# A helical minibinder against ribosomal protein bS20

The target is bS20, a bacterial protein of the small ribosomal subunit that binds ribosomal RNA. Its site is a mostly helical surface, with basic side chains at one end, acidic ones at the other and hydrophobic patches between.

Target sequence: MANHKSSLKRAKQDIVRNTRNKSRKTALKTITKKVDALVADGAAEDAKTTLLAAQKLFDQTAAKGTIHKKTASRKISRLTRRVNAAAK

Starting binder, 77 residues: HEEEEDEEEEERRRRIRRIRRRIEIIRDLLPIAIELARQAAETGNPEDARDFLEIVRIFLAVAISLLRSIIRELRLL

A model of the two together, with the target as the first chain:
Amino acid sequence: MANHKSSLKRAKQDIVRNTRNKSRKTALKTITKKVDALVADGAAEDAKTTLLAAQKLFDQTAAKGTIHKKTASRKISRLTRRVNAAAK
Amino acid sequence: HEEEEDEEEEERRRRIRRIRRRIEIIRDLLPIAIELARQAAETGNPEDARDFLEIVRIFLAVAISLLRSIIRELRLL
């Protein structure tokens, strides 16, 4: 019969992993919103600096498997276009 | 004349709004960085700790960049 403590350890590990993935996703959502906020305020240079930080975060998060690489690439491409359009 | 003064006052108000917005962004970034630092300190996994601290570093770099922009704008008021 399987060890009850082993099942509890697995359940706790799942909770911790899910919490960490949620934290990574929250960071992505927030930095994306801040890039867009800087664009809306006409702070094009700060928006570009923050976009580079967002790209690092998207790439890192995709490397961990929290999001798909295709999703990360698409979101960064769309965000970059919004930043570039505002800079014109 | 009055036209020139009105333009300077409007630019001053725009500058204050930009400063306020940057402060609000920093205020929103810092709690997330603090929570990620807490998770880095509590994990028993060195790889997770390194990854979370890298996200903290990214957020702090953005906050520092915005702070420099605020200081520059304040000097122009």
């Amino acid at each position: 019969m399987a060890n009850h403590k082993s099942s509890l350890k697995r359940a706790k590990q799942d909770i911790v992993r899910n919490t960490r993935n949620k934290s990574r996703k929250t960071a992505l959502k927030t930095i994306t919103k801040k890039v867009d906020a800087l664009v809306a305020d006409g702070a094009a240079e700060d928006a570009k600096t923050t976009l580079l930080a967002a790209q690092k975060l998207f790439d890192q998060t995709a490397a961990k498997g929290t999001i798909h690489k295709k999703t990360a690439s698409r979101k960064i491409s769309r965000l970059t276009r919004r930043v570039n359009a505002a800079a014109k | 004349h009055e036209e020139e003064e009105d333009e300077e006052e409007e630019e001053r108000r725009r500058r204050i709004r930009r400063i306020r917005r940057r402060i609000e962004i920093i205020r929103d970034l810092l709690p997330i960085a603090i929570e990620l630092a807490r998770q880095a300190a509590e994990t028993g996994n060195p790889e997770d700790a390194r990854d979370f601290l890298e996200i903290v570093r990214i957020f702090l770099a953005v906050a520092i960049s915005l702070l420099r922009s605020i200081i520059r704008e304040l000097r122009l008021l």

All structures and binding effects here are model predictions, and experiments might show something different.

The binder's first helix runs past target Asp41, Leu38, Lys34 and Ser23, while its second reaches from target Arg20 and Lys64 to Asp46. Each variant is built on and compared with the template, the best design so far. Residues belong to the binder unless assigned to the target.

## The charged edges

Gln39Asn + Asp51Glu + Arg57Tyr + Ile58Val gives a predicted loss. Asn39 keeps the hydrogen bond to target Ser23, Glu51 adds a salt bridge to target Arg24, and Tyr57 removes a positive charge near target Lys56. However, the shorter Val58 no longer packs against that lysine, and Asp48 loses packing with target Arg20, which may outweigh the better charge pairing.

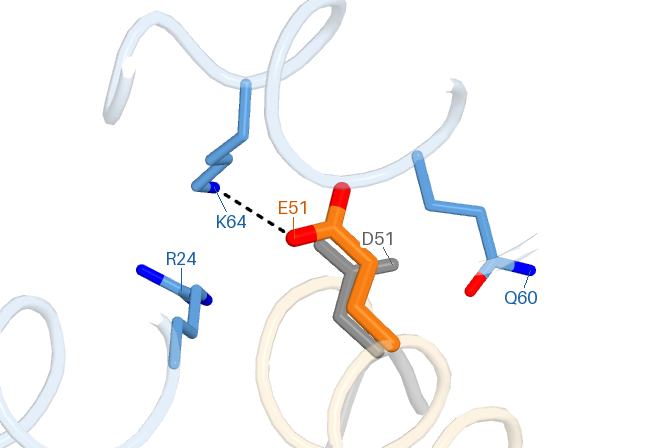
Asp51Glu beside target Arg24, Gln60 and Lys64, with the old side chain gray, the new one orange and target residues blue, as in all close-ups. Each close-up shows one of several predicted models, with close polar atoms joined by dashes; the text goes by what most predictions agree on, which may be fewer bonds.

With Arg21Leu + Ile25Leu + Phe52Ile, computed binding goes down sharply. Leu21 still touches target Asp41 but cannot form a salt bridge, although Arg22 picks one up. Leu25 keeps its predecessor's partners, while Ile52 only grazes target Arg20 and Arg24, where the phenyl ring rested.

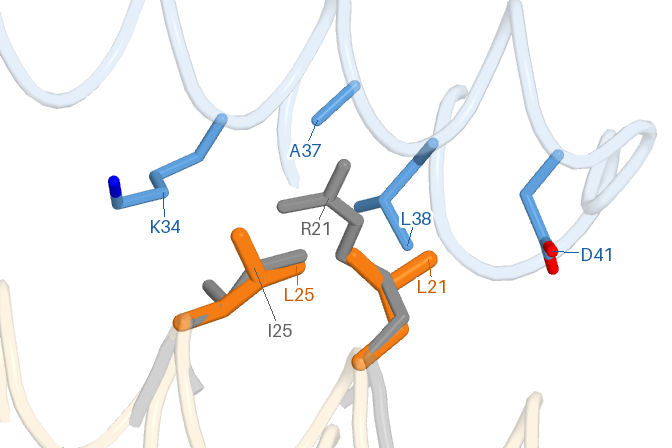
Ile25Leu and Arg21Leu near target Lys34, Ala37, Leu38 and Asp41.

Leu29Phe + Leu36Val + Asp51Ala is predicted to diminish binding. Phe29 gains packing against target Thr30, Ile31 and Lys34, but Val36 hardly reaches target Ser23. Ala51 trades the salt bridge to target Lys64 for a backbone hydrogen bond to target Gln60. The two smaller side chains may cost more than the ring adds.

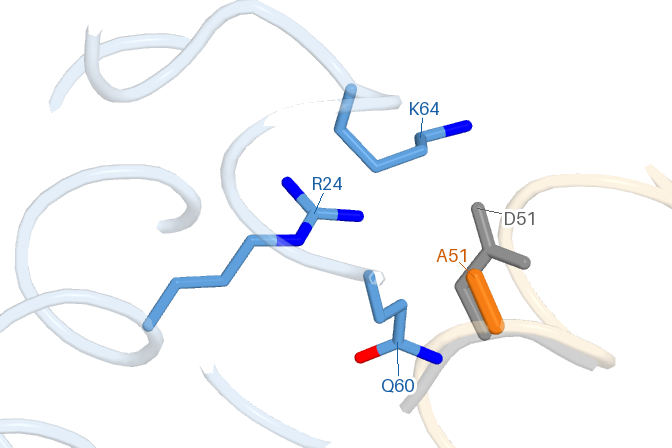
Asp51Ala with target Arg24, Gln60 and Lys64.

## Packing around target Leu38 and Leu57

Arg18Lys + Arg21Met + Ile25Tyr + Ile55Pro brings a large predicted loss, with no reliable binding pose. In the template, Ile25 lies against target Lys34 and Leu38, and Ile55 against target Leu57. Proline lacks the backbone NH that a helix needs, making it one plausible cause.

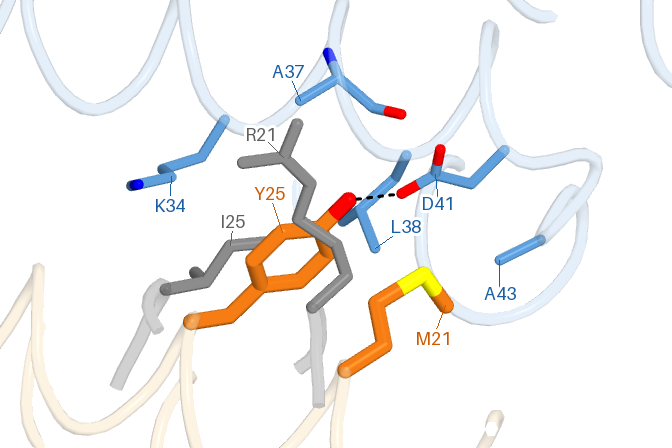
Ile25Tyr and Arg21Met near target Lys34, Leu38 and Asp41.

Computed binding also goes down steeply for Arg21His + Leu29Lys + Glu54Asp, and the placement is uncertain. Histidine is a poor substitute for arginine's charge at target Asp41, and Lys29 would bring a positive charge near target Lys34. Asp54 shortens a side chain that packed against target Gln60.

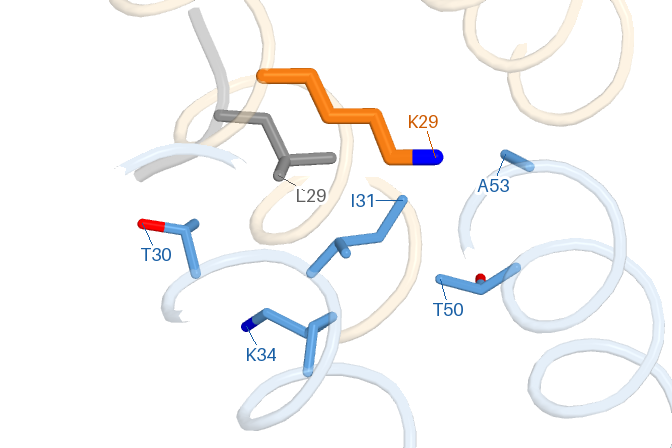
Leu29Lys near target Thr30, Ile31 and Lys34.

Ile25Leu + Leu36Phe + Asp48Lys + Phe52Leu is predicted to diminish binding greatly. Leu25 retains the old contacts, Phe36 spreads onto target Arg24 and Ala27, and Leu52 gives up packing. Charge reversal is the likeliest problem: Asp48 paired with target Arg20 and Arg24, whereas Lys48 puts a like charge beside the former.

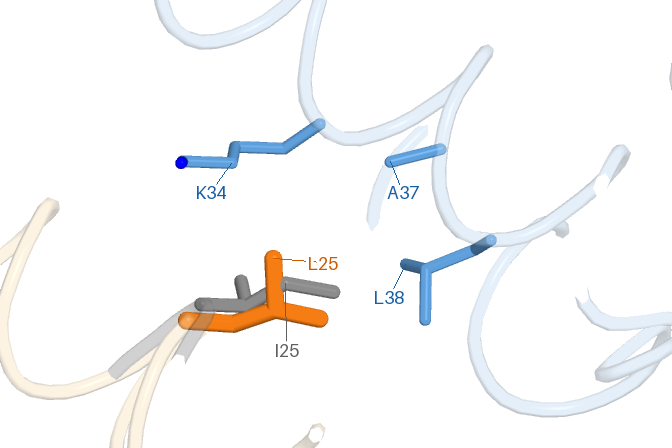
Ile25Leu against target Lys34, Ala37 and Leu38.

For Leu29Gln + Leu36Met + Ile55Pro, the predicted loss is large and no dependable pose emerges. Position 29 turns polar, the side chain facing target Ser23 becomes more flexible, and proline again interrupts the helix opposite target Leu57.

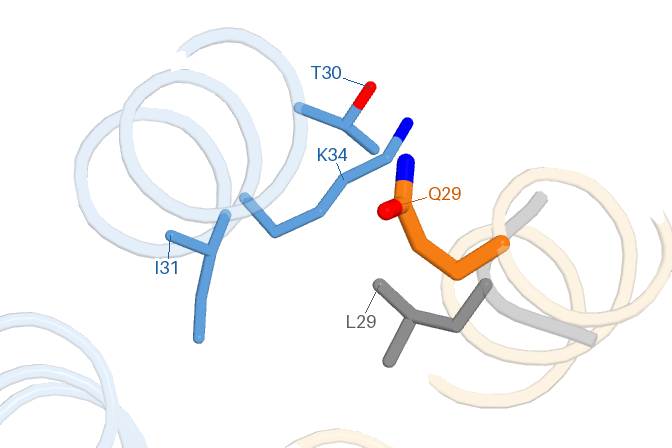
Leu29Gln, laid onto the earlier design's pose, near target Thr30, Ile31 and Lys34.

Arg22Lys + Ile25Lys + Ile55Arg sends computed binding far down, without a trustworthy pose. Lys22 retains the charge that paired with target Asp46, but both isoleucines become cations. Their hydrophobic partners and nearby basic target residues probably suit that change poorly.

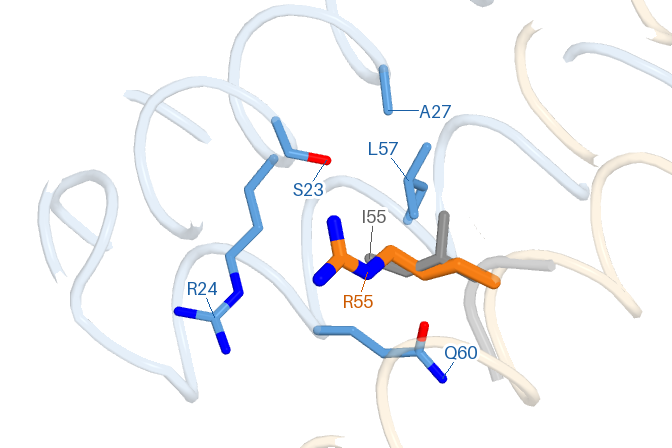
Ile55Arg near target Arg24, Leu57 and Gln60.

## Along the second helix and its neighbors

A large predicted loss follows Leu29Met + Asp51Pro + Arg57Pro. Met29 makes no steady contact, and Pro51 gives up the salt bridge to target Lys64. Elsewhere, Asp48 loses its pairing with target Arg24 and Phe59 leaves target Ile31, suggesting that the prolines disturb the helix beyond their own positions.

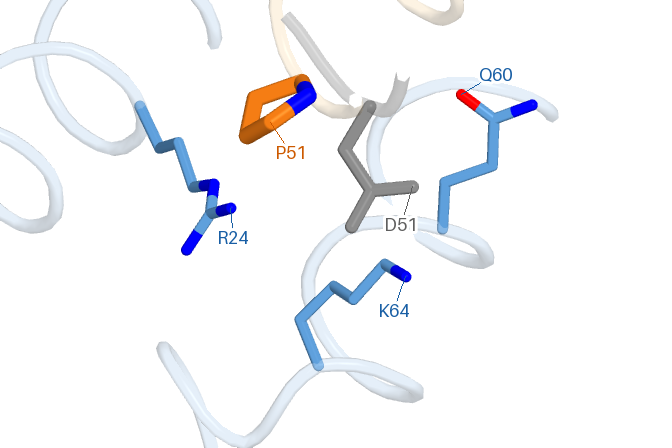
Asp51Pro with target Arg24, Gln60 and Lys64.

Arg21Thr + Phe52Leu + Ser65Pro is predicted to diminish binding substantially. Thr21 offers target Asp41 a hydrogen bond in place of a salt bridge, and Leu52 packs against target Arg20 but no longer Arg24. Position 65 stays marginal to the interface, yet Phe59 again loses target Ile31, possibly through helix distortion.

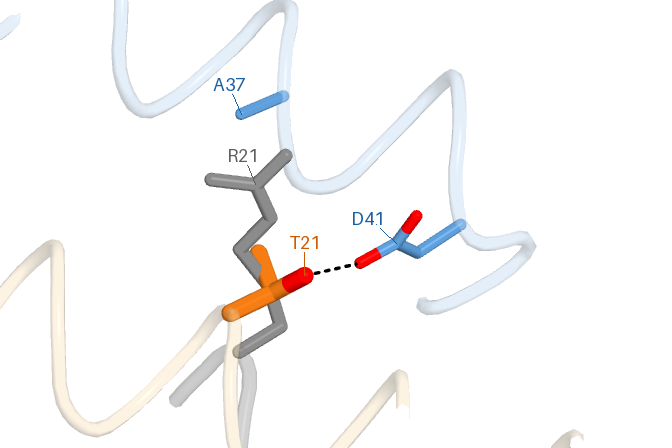
Arg21Thr beside target Ala37 and Asp41.

Under Ile25Lys + Ile55Thr + Ser65Thr, computed binding goes down heavily and the pose is unresolved. Ser65 hardly touched the target, so the likelier cause is the loss of hydrophobic surface facing target Leu38 and Leu57.

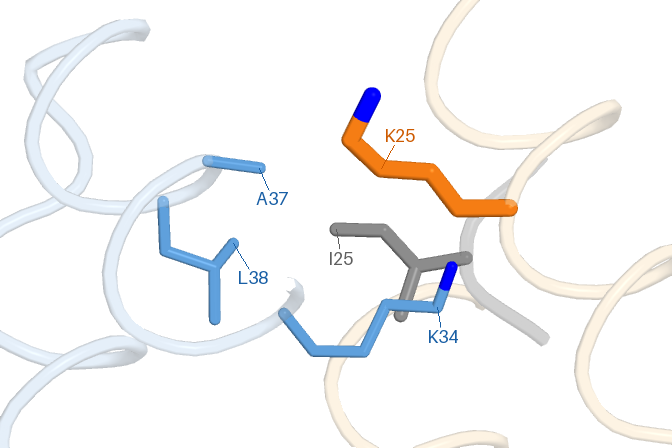
Ile25Lys near target Lys34, Ala37 and Leu38.

Ile25Phe + Glu47Asp + Phe59Leu + Leu66Ala produces a large predicted loss, again with no reliable placement. Glu47 was peripheral, but Phe59 covered target Ala27 and Ile31, and Leu66 met target Leu38 and Asp46. Shrinking both while enlarging position 25 may spoil the fit despite keeping it hydrophobic.

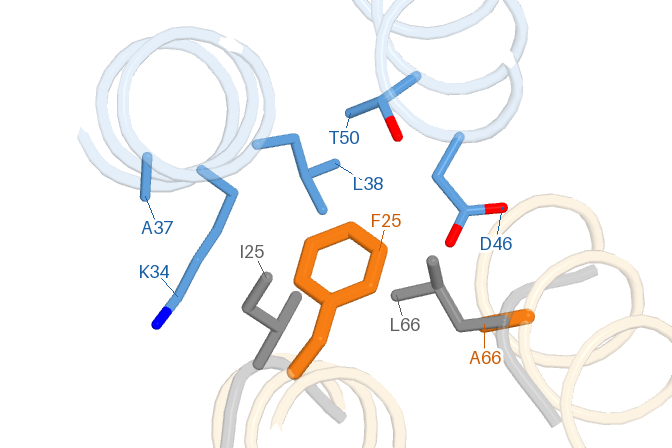
Ile25Phe and Leu66Ala near target Lys34, Leu38, Asp46 and Thr50.

## Between target Asp46 and the basic end

Arg22Tyr + Ile34Arg + Phe52Leu + Glu54Ser is predicted to boost binding and becomes the template. Tyr22 exchanges the salt bridge to target Asp46 for a hydrogen bond and packs against target Leu38, Ala43 and Asp46, a mixed patch that suits a ring with a hydroxyl. Ser54 hydrogen-bonds to target Gln60, Arg34 makes no steady contact, and Leu52 only brushes the target arginines. Tyr22 is a plausible contributor, though its effect is not isolated. The gain also shows that Phe52 is dispensable in this combination.

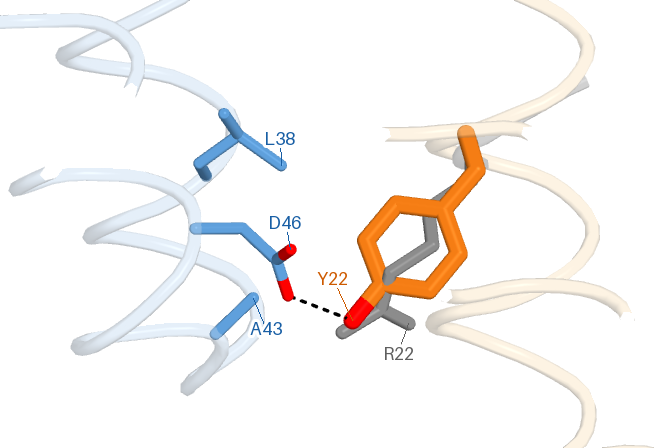
Arg22Tyr against target Leu38, Ala43 and Asp46.

On this template, Ile25Glu + Leu29Phe + Glu35Ile + Leu52His causes a large predicted loss and leaves the pose in doubt. Positions 29, 35 and 52 had only glancing contacts, which points toward Glu25. Although it could pair with target Lys34, a carboxylate is a poor partner for target Leu38.

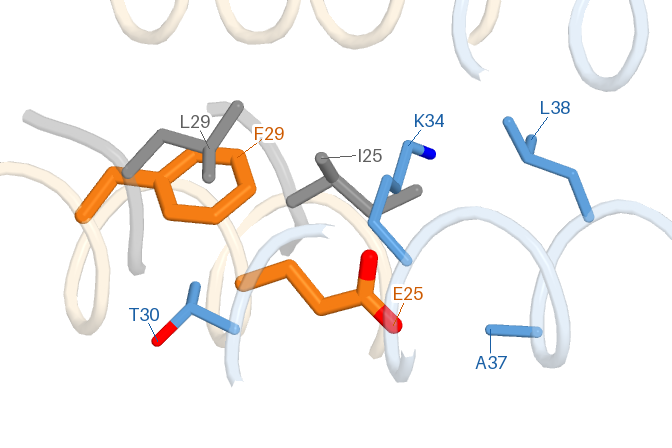
Ile25Glu and Leu29Phe near target Thr30, Lys34 and Leu38.

Computed binding goes down markedly with Arg18Gln + Asp51Glu + Ser69Lys + Arg72Gln. Lys69 gains a salt bridge to target Asp46 as Gln72 loses one. Glu51 still pairs with target Lys64 but drops the backbone hydrogen bond to target Gln60. Gln18 and Tyr22 both lose packing against target Ala43, suggesting a looser fit at the acidic end.

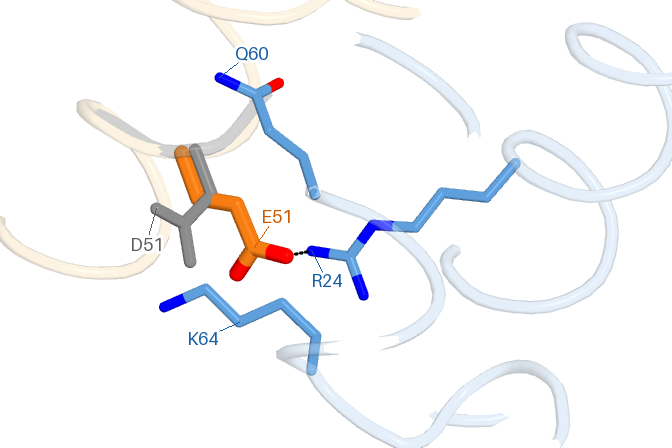
Asp51Glu with target Arg24, Gln60 and Lys64.

Leu29Phe + Thr43Asp + Asp51Ser yields a predicted gain, and all three replacements enter the template. Phe29 packs against target Thr30 and Lys34, which leucine scarcely reached. Ser51 gives up the salt bridge to target Lys64 but keeps the packing and hydrogen-bonds to target Arg24. Asp43 loses threonine's hydrogen bond to target Arg20, while Gln39 gains a backbone one. Phe29 also appears in two losing variants, so any benefit from its ring seems to depend on the accompanying changes.

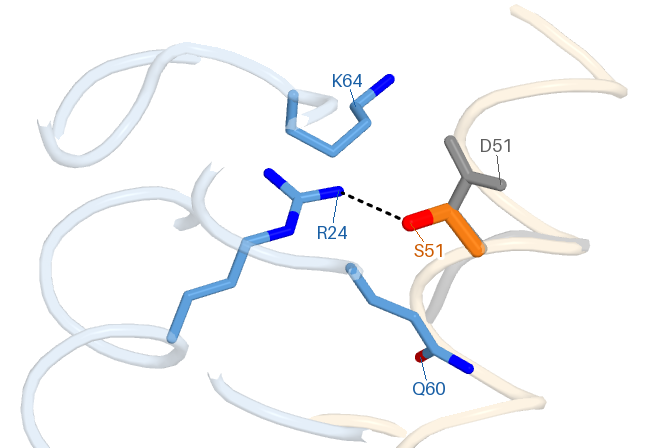
Asp51Ser beside target Arg24, Gln60 and Lys64.

Ile58Tyr + Ser65Ala + Leu66Val is predicted to diminish binding severely. Ile58 spanned target Ala53, Lys56 and Leu57, but the bulkier tyrosine keeps only the alanine. Val66 no longer holds contact with target Asp46, and Ala65 loses a faint one with target Thr49. Asp43 takes over Glu42's salt bridge to target Arg20, which apparently does not offset the lost packing.

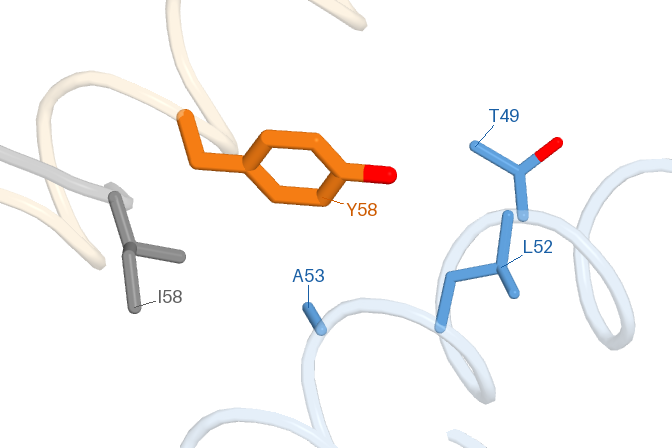
Ile58Tyr near target Thr49, Leu52 and Ala53, with the old binder laid onto the new pose.

## What bS20 wants from a binder

The best design carries Arg22Tyr + Leu29Phe + Ile34Arg + Thr43Asp + Asp51Ser + Phe52Leu + Glu54Ser. Its computed binding is far above the start, and its interface is confidently modelled.

Final binder: HEEEEDEEEEERRRRIRRIRRYIEIIRDFLPIARELARQAAEDGNPEDARSLLSIVRIFLAVAISLLRSIIRELRLL

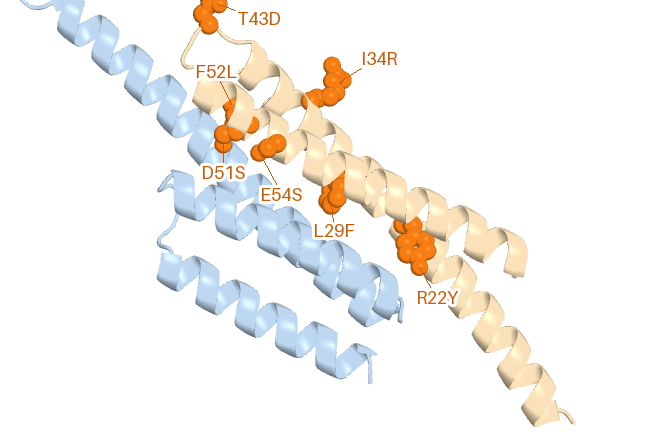
The final complex, with the target pale blue, the binder pale orange and side chains that differ from the start as orange spheres.

The predictions favor a hydrophobic middle: Ile25 against target Lys34 and Leu38, Phe29 and Ile32 around target Thr30, Ile55 and Ile58 at target Leu57, and Phe59 over target Ala27 and Ile31. Leu36 and Leu66 extend the packing. Every variant replacing Ile25 or Ile55 shows a large predicted loss, though none changes either alone.

At the acidic end, the favored arrangement has Arg21 pairing with target Asp41, and Tyr22, Ser69 and Arg72 around target Asp46. At the basic end, it has Glu42 and Asp48 supplying negative charge, with small hydroxyl side chains at 51 and 54 hydrogen-bonding to target Arg24 and Gln60.

The predictions argue against prolines within the helices, charged or polar replacements at 25 and 55, a positive charge at 48, and smaller side chains at 36 and 66. Because replacements always come in groups, these preferences are inferences from combinations.